Researcher: The target is a WXG100 family type VII secretion target from Paenibacillus.

Target sequence: MKIDVQRESGIAREIGQHEVSLGAIKENLELYKESLRKSWDADETIHMTHAMELIQTSIGRVASSLRGIESDIISTANAIRQEEDAKEAAEIAAREAAMKQLKNSPHTK

Starting minibinder: MARRFRARGGSPEELEEILDILDEARRIIRELLGLDPDDEELREVFEDIEDLMRFIRRALRRA

The two are predicted to dock like this:
Amino acid sequence: MKIDVQRESGIAREIGQHEVSLGAIKENLELYKESLRKSWDADETIHMTHAMELIQTSIGRVASSLRGIESDIISTANAIRQEEDAKEAAEIAAREAAMKQLKNSPHTK
Amino acid sequence: MARRFRARGGSPEELEEILDILDEARRIIRELLGLDPDDEELREVFEDIEDLMRFIRRALRRA
């Protein structure tokens, strides 16, 4: 069964949507982090903003990784399909050559 | 600049909005963990998000 490039492209699109969403989340956390520093006591905000910074950093790395994975899924699916098509073409050619040999075999001059 | 402890806008609504953002991140990370359950980086950020959400919920209970 050949690889379904359309299905793989759909998976890549879902991953791309997650990458965009994580980027927006990271930006929104940055805005609220700044707002917390203005709105709350420093003691209450230190642990919270530190944890937000760690999460932002990790989300940024995950989003960057997803961007790469999205590209790799598309490229790999296309490469696999090309190999499968080449194999199928070779099998068809071999079958046709065998059929031609069978028809001509008893009368080889 | 004078600090207005209650009137500075340090409101439960701000913390609730941060919880909503974190909940959205948690859902996305959970979906990604469904694709790659053994990814340590995804597990770590999932736990960090849950820990911060618990901290914020405790802060919301301190009126």

Modeller: Nothing here is measured: the structures and all effects on binding are computed predictions.

Researcher: What does Glu14→Gln/Glu31→Asn do in the binder's first helix?

Modeller: Predicted binding is about level, so the starting design remains the template. Glu14 lies against the target's Tyr32 and hydrogen-bonds to Ser35; Gln14 leaves the tyrosine and bonds to Ser35, Ser39 and Trp40. The shorter Asn31 loses Glu31's hydrogen bond to target His18. With small shifts elsewhere too, gains and losses may cancel.

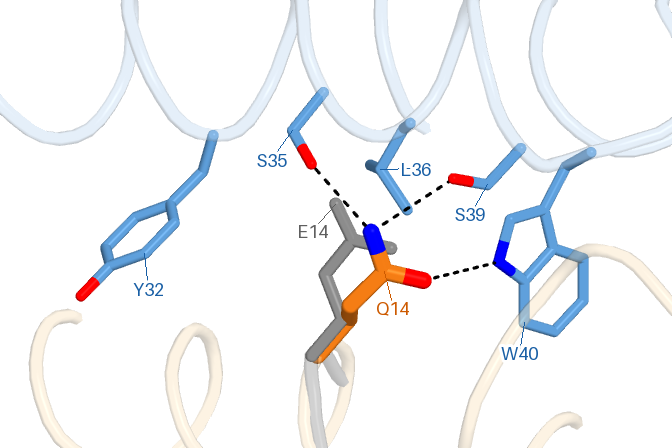
Glu14→Gln near target Tyr32, Ser35, Ser39 and Trp40, with the old side chain gray, the new one orange and target residues blue. The close-ups each come from a single predicted structure, whose polar contacts are dashed; a bond that most other predictions lack is treated as absent in the text.

Researcher: And Arg3→Asn/Gly9→Ser, in the binder's opening loop?

Modeller: The mutant ranks alongside the template, which stays. Neither residue at position 3 holds on to the target. Gly9 grazes target Ser39, whereas Ser9 rests against Trp40, so a small side chain seems tolerated there.

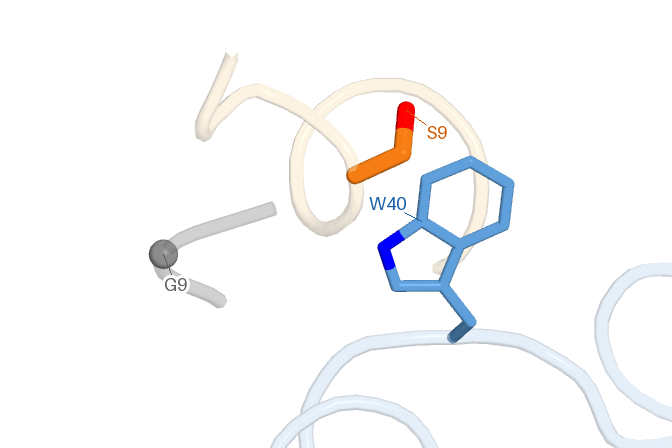
Gly9→Ser beside target Trp40, with the old binder laid onto the new pose.

Researcher: What about Arg62→Tyr, at the end of the second helix?

Modeller: Computed binding is essentially unchanged, and Arg62 is kept. Its salt bridge to target Glu44 disappears, and tyrosine finds no lasting partner. That charge pair apparently contributes little, as is common near a solvent-exposed helix end.

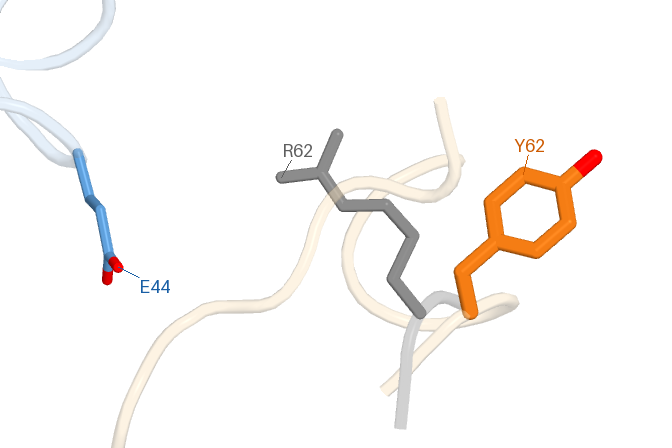
Arg62→Tyr with target Glu44.

Researcher: How does Phe5→Tyr/Arg8→Leu fare?

Modeller: It is a predicted loss. Arg8 only brushes target Ser39, while Leu8 sits against Ser39 and Trp40 and makes a backbone hydrogen bond to Ser39. Position 5 has no stable contact either way. The loop touches more of the target, so the contacts don't explain the drop.

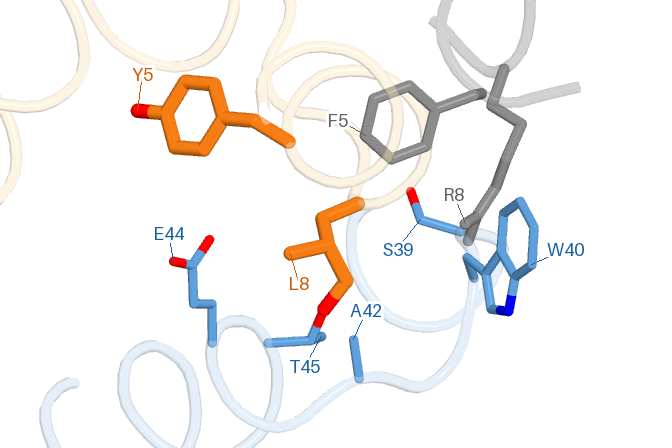
Phe5→Tyr/Arg8→Leu near target Ser39, Trp40 and Glu44, with the old binder laid onto the new pose.

Researcher: What happens with Phe5→His/Glu14→Lys?

Modeller: Predicted binding is weaker. Lys14 keeps the hydrogen bond to target Ser35 and leans on that residue, but gives up Tyr32. His5 makes no lasting contact, and binder Ser11 picks up target Trp40. The charge reversal or the loss of phenylalanine could be responsible; this pair can't separate them.

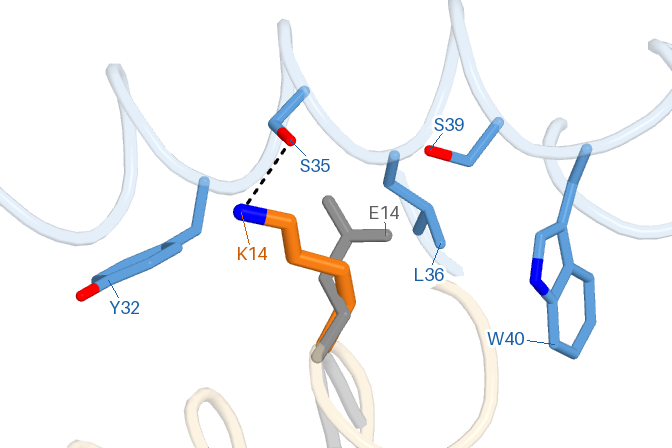
Glu14→Lys near target Tyr32, Ser35 and Trp40.

Researcher: And Arg8→Ala/Leu22→Ile?

Modeller: That scores far below the template, with no reliable binding arrangement predicted. Arg8 hardly reaches the target, whereas binder Leu22 meets target Leu29 from the first helix. Isoleucine branches closer to the backbone and might fit poorly there, though either mutation could contribute.

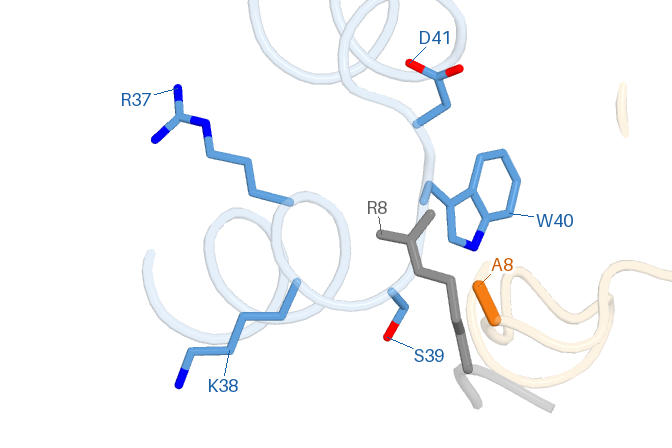
Arg8→Ala near target Lys38, Ser39 and Trp40.

Researcher: What does Gly9→Tyr do alone?

Modeller: Computed binding goes down sharply, and the binder's placement becomes uncertain. Glycine only skims target Ser39. Since serine is tolerated here in a double mutant, the likely problem is size: a large ring may crowd the Trp40 region or distort the binder's loop.

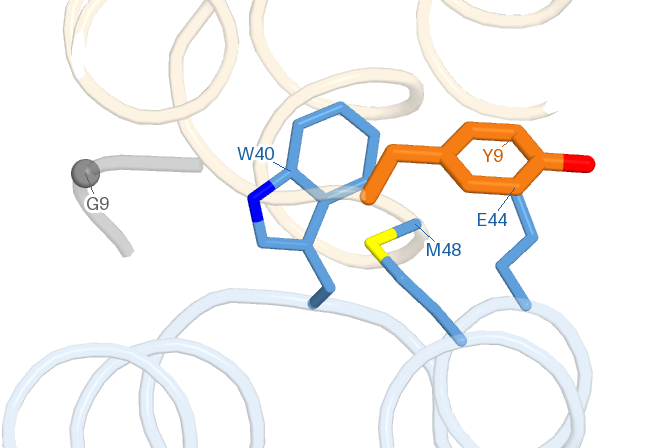
Gly9→Tyr near target Trp40, Glu44 and Met48, with the mutant laid onto the template's pose.

Researcher: How about Phe5→Tyr/Ile49→Val?

Modeller: It ranks lower. Val49, in the second helix, still touches target Ile55, but with one carbon fewer it may fill the space less well. Tyr5 has no firm contact. The mutants replacing Phe5 so far all show a predicted loss, although each carries another mutation.

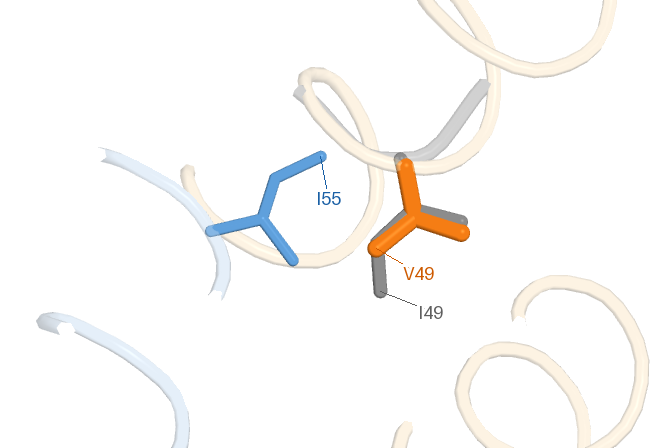
Ile49→Val against target Ile55.

Researcher: And Ile56→Arg, further along that helix?

Modeller: The predicted loss is large, and no convincing complex emerges. Ile56 lies against target Met48, a hydrophobic pairing. Arginine would bring a long, charged side chain into that spot, where it probably cannot stay hydrated or find a partner.

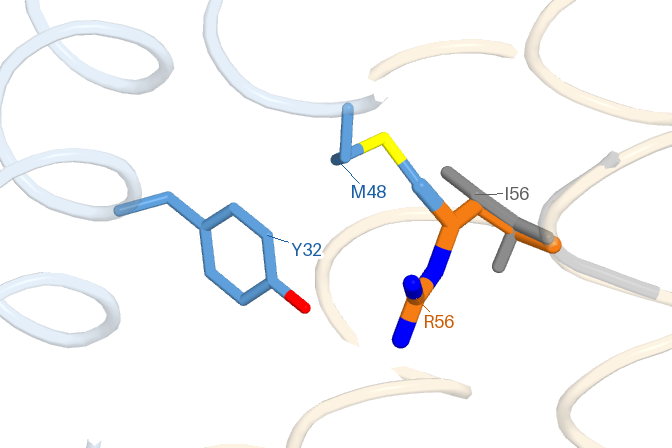
Ile56→Arg near target Tyr32 and Met48.

Researcher: What about Leu15→Phe in the first helix?

Modeller: Predicted binding is much weaker, with no dependable placement on the target. Leu15 also contacts target Met48. Phenylalanine is still hydrophobic, which suggests that shape is the trouble: a broad, rigid ring may not fit where leucine does.

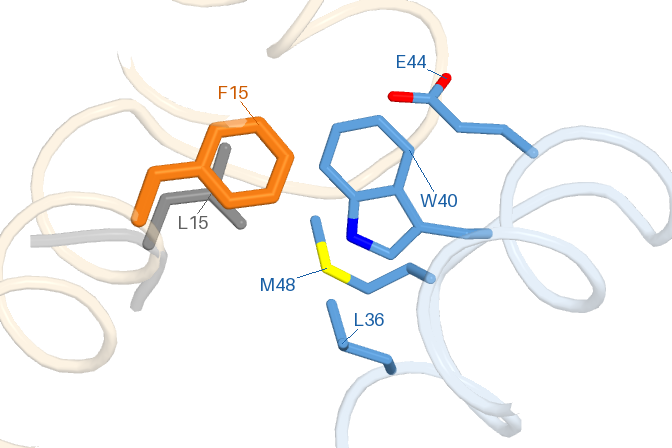
Leu15→Phe among target Leu36, Trp40 and Met48.

Researcher: How does Ala25→Leu compare?

Modeller: It ranks far lower, and the model cannot settle on a bound structure. The binder's Ala25 sits against the target's Ile25. Its methyl group probably lets the helices approach closely, and leucine's extra bulk would push them apart.

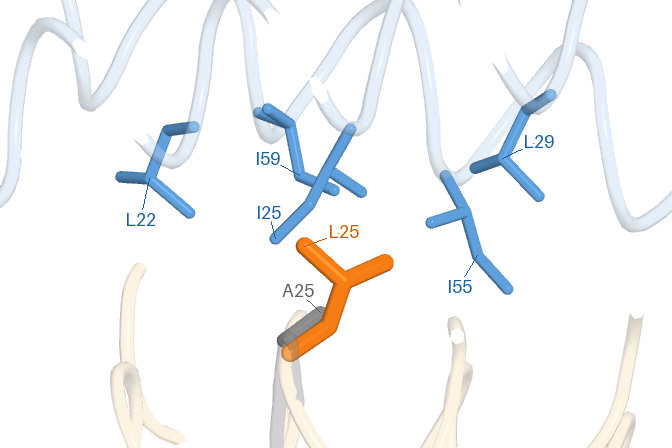
Ala25→Leu near target Leu22, Ile25 and Leu29, with the mutant laid onto the template's pose.

Researcher: And Arg3→Ala/Gly10→Asp?

Modeller: Computed binding goes down. Position 3 has no stable contact before or after, and Asp10 loses Gly10's faint touch on target Trp40. That hardly explains the result. Glycine's backbone freedom may matter where the first helix begins, or the more negative charge may be unfavorable.

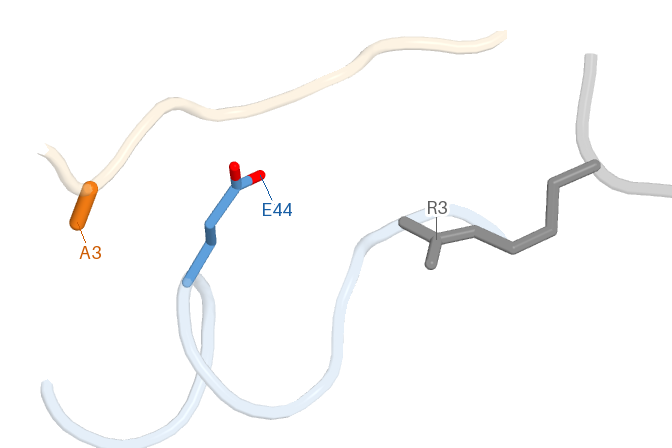
Arg3→Ala with target Glu44, the old binder laid onto the new pose.

Researcher: What comes of Leu32→Ser/Ile49→Val?

Modeller: A large predicted loss, leaving the binding arrangement unresolved. In the template, binder Leu32 covers target Leu66 and Ile49 meets target Ile55. Both mutations remove hydrophobic bulk. Val49 is compatible with a defined complex in the earlier pair, so small, polar Ser32 is the stronger suspect, though it isn't isolated.

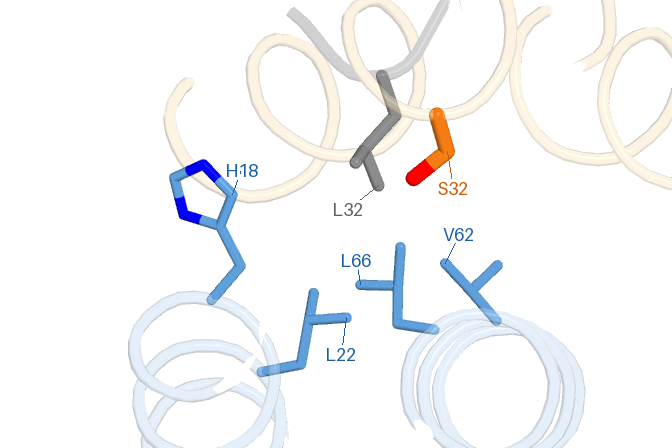
Leu32→Ser near target Leu22, Val62 and Leu66.

Researcher: What does Leu52→Trp do?

Modeller: It scores well below the template, and no trustworthy pose is found. Leu52 nestles among the target's Met48, Ala51, Met52 and Ile55. That site appears already filled, with too little room for tryptophan's double ring.

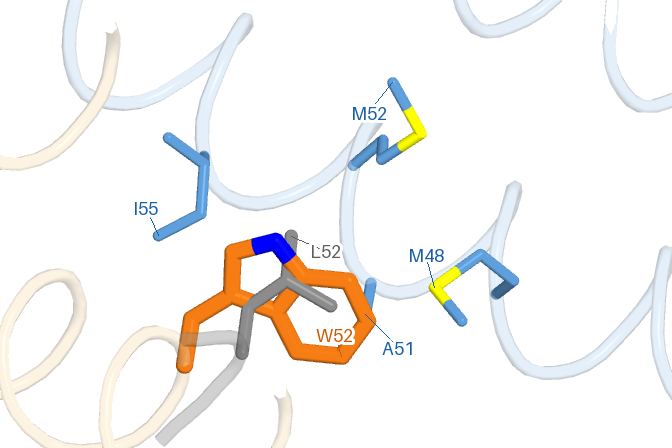
Leu52→Trp among target Met48, Ala51, Met52 and Ile55.

Researcher: And Phe55→Tyr, one turn further on?

Modeller: Predicted binding is stronger, and this mutant becomes the template. The binder's Tyr55 rests on target His47 and Met48, just as phenylalanine does. The added hydroxyl may suit a partly exposed position, but no new hydrogen bond appears, so the contacts leave the gain unexplained.

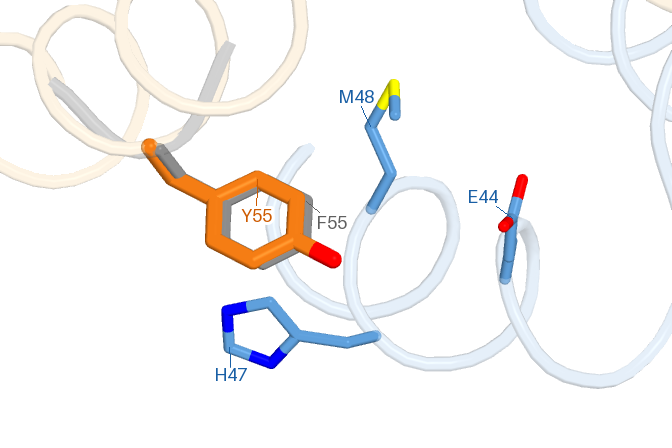
Phe55→Tyr near target Glu44, His47 and Met48.

Researcher: With Tyr55 in place, what about Leu22→Ile/Glu41→Asn?

Modeller: Computed binding falls steeply, so the template stands. Here binder Leu22 reaches both Leu29 and Ile55 of the target, whereas Ile22 keeps only Leu29. Asn41 loses Glu41's glancing contacts with target Ser58, Arg61 and Val62. Both mutants containing Ile22 show large predicted losses, suggesting that leucine's reach matters, though neither changes it alone.

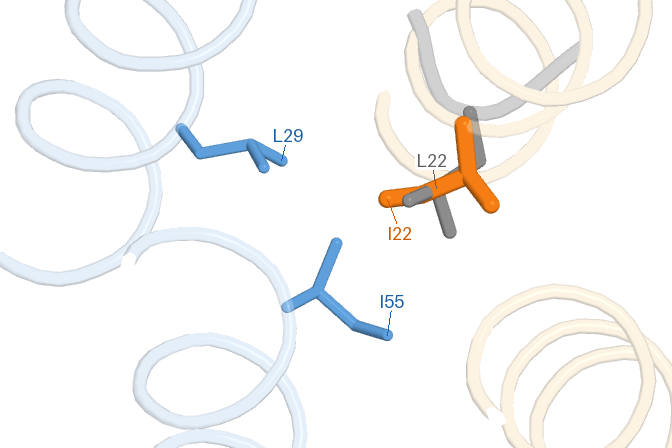
Leu22→Ile near target Leu29 and Ile55.

Researcher: How does Val45→Leu fare in the second helix?

Modeller: It gives a predicted gain and joins Tyr55 in the template. Val45 touches only target Ser58, while the longer leucine also reaches Ile55 and Ile59. It probably fills spare hydrophobic space, and leucine generally favors helices more than valine does. The salt bridge from binder Arg62 to target Glu44 also reappears.

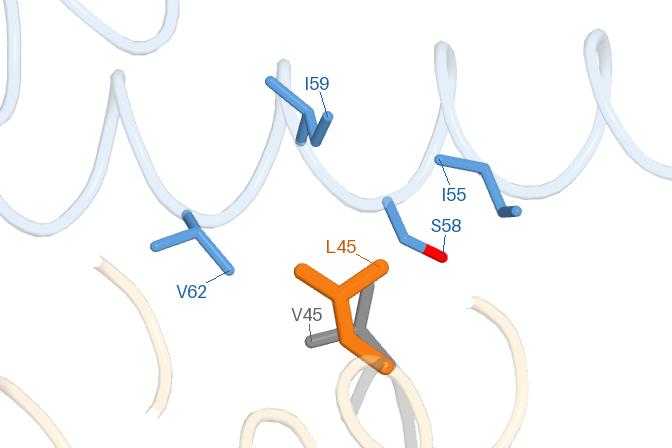
Val45→Leu near target Ile55, Ser58 and Ile59.

Researcher: And Glu14→Ile/Ile21→Leu on that template?

Modeller: The mutant ranks higher, and both mutations are kept. Ile14 trades glutamate's hydrogen bond to target Ser35 for close packing against Ser35 and Leu36. Leu21 keeps isoleucine's target neighbors: Ile25, Asn28, Leu29 and Tyr32. Added hydrophobic burial at 14 or a better fit at 21 could explain the gain; neither can be credited alone.

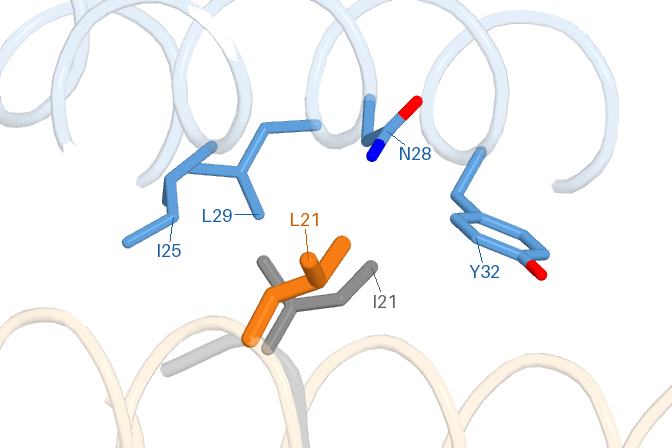
Ile21→Leu among target Ile25, Asn28, Leu29 and Tyr32.

Researcher: Which design is best overall?

Modeller: The one carrying Glu14→Ile/Ile21→Leu/Val45→Leu/Phe55→Tyr. Its predicted binding is far stronger than the starting design's, and its interface is modelled with confidence.

Final sequence: MARRFRARGGSPEILEEILDLLDEARRIIRELLGLDPDDEELRELFEDIEDLMRYIRRALRRA

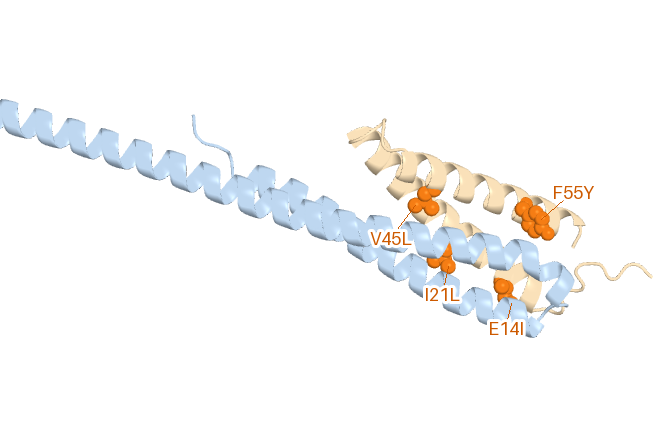
The whole final complex, with the target pale blue, the binder pale orange and side chains that differ from the start as orange spheres.

Researcher: So what does this target want from a binder?

Modeller: The predictions favor two helices presenting closely fitted hydrophobic side chains. On the first, binder Ile14 meets target Ser35 and Leu36, Leu15 meets Trp40 and Met48, and Ile18 meets Tyr32 and Met52. Binder Leu21 and Leu22 share target Leu29, a small Ala25 faces target Ile25, and Ile28, Ile29 and Leu32 cover target Leu22 and Leu66.

On the second, the predictions favor leucine at 45 to reach target Ile55 and Ile59, leucine at 52 between Met48 and Ile55, and tyrosine at 55 against His47 and Met48. The binder's isoleucines at 49 and 56 are best retained, as is Phe5, which ends up against target Trp40.

They disfavor bulky replacements at binder positions 9, 15, 25 and 52 and arginine at 56. On evidence from paired mutations only, they also disfavor isoleucine at 22 and serine at 32. The Arg62 salt bridge seems dispensable, and extra loop contacts bring no predicted gain. Modest changes that preserve or extend the packing fare best.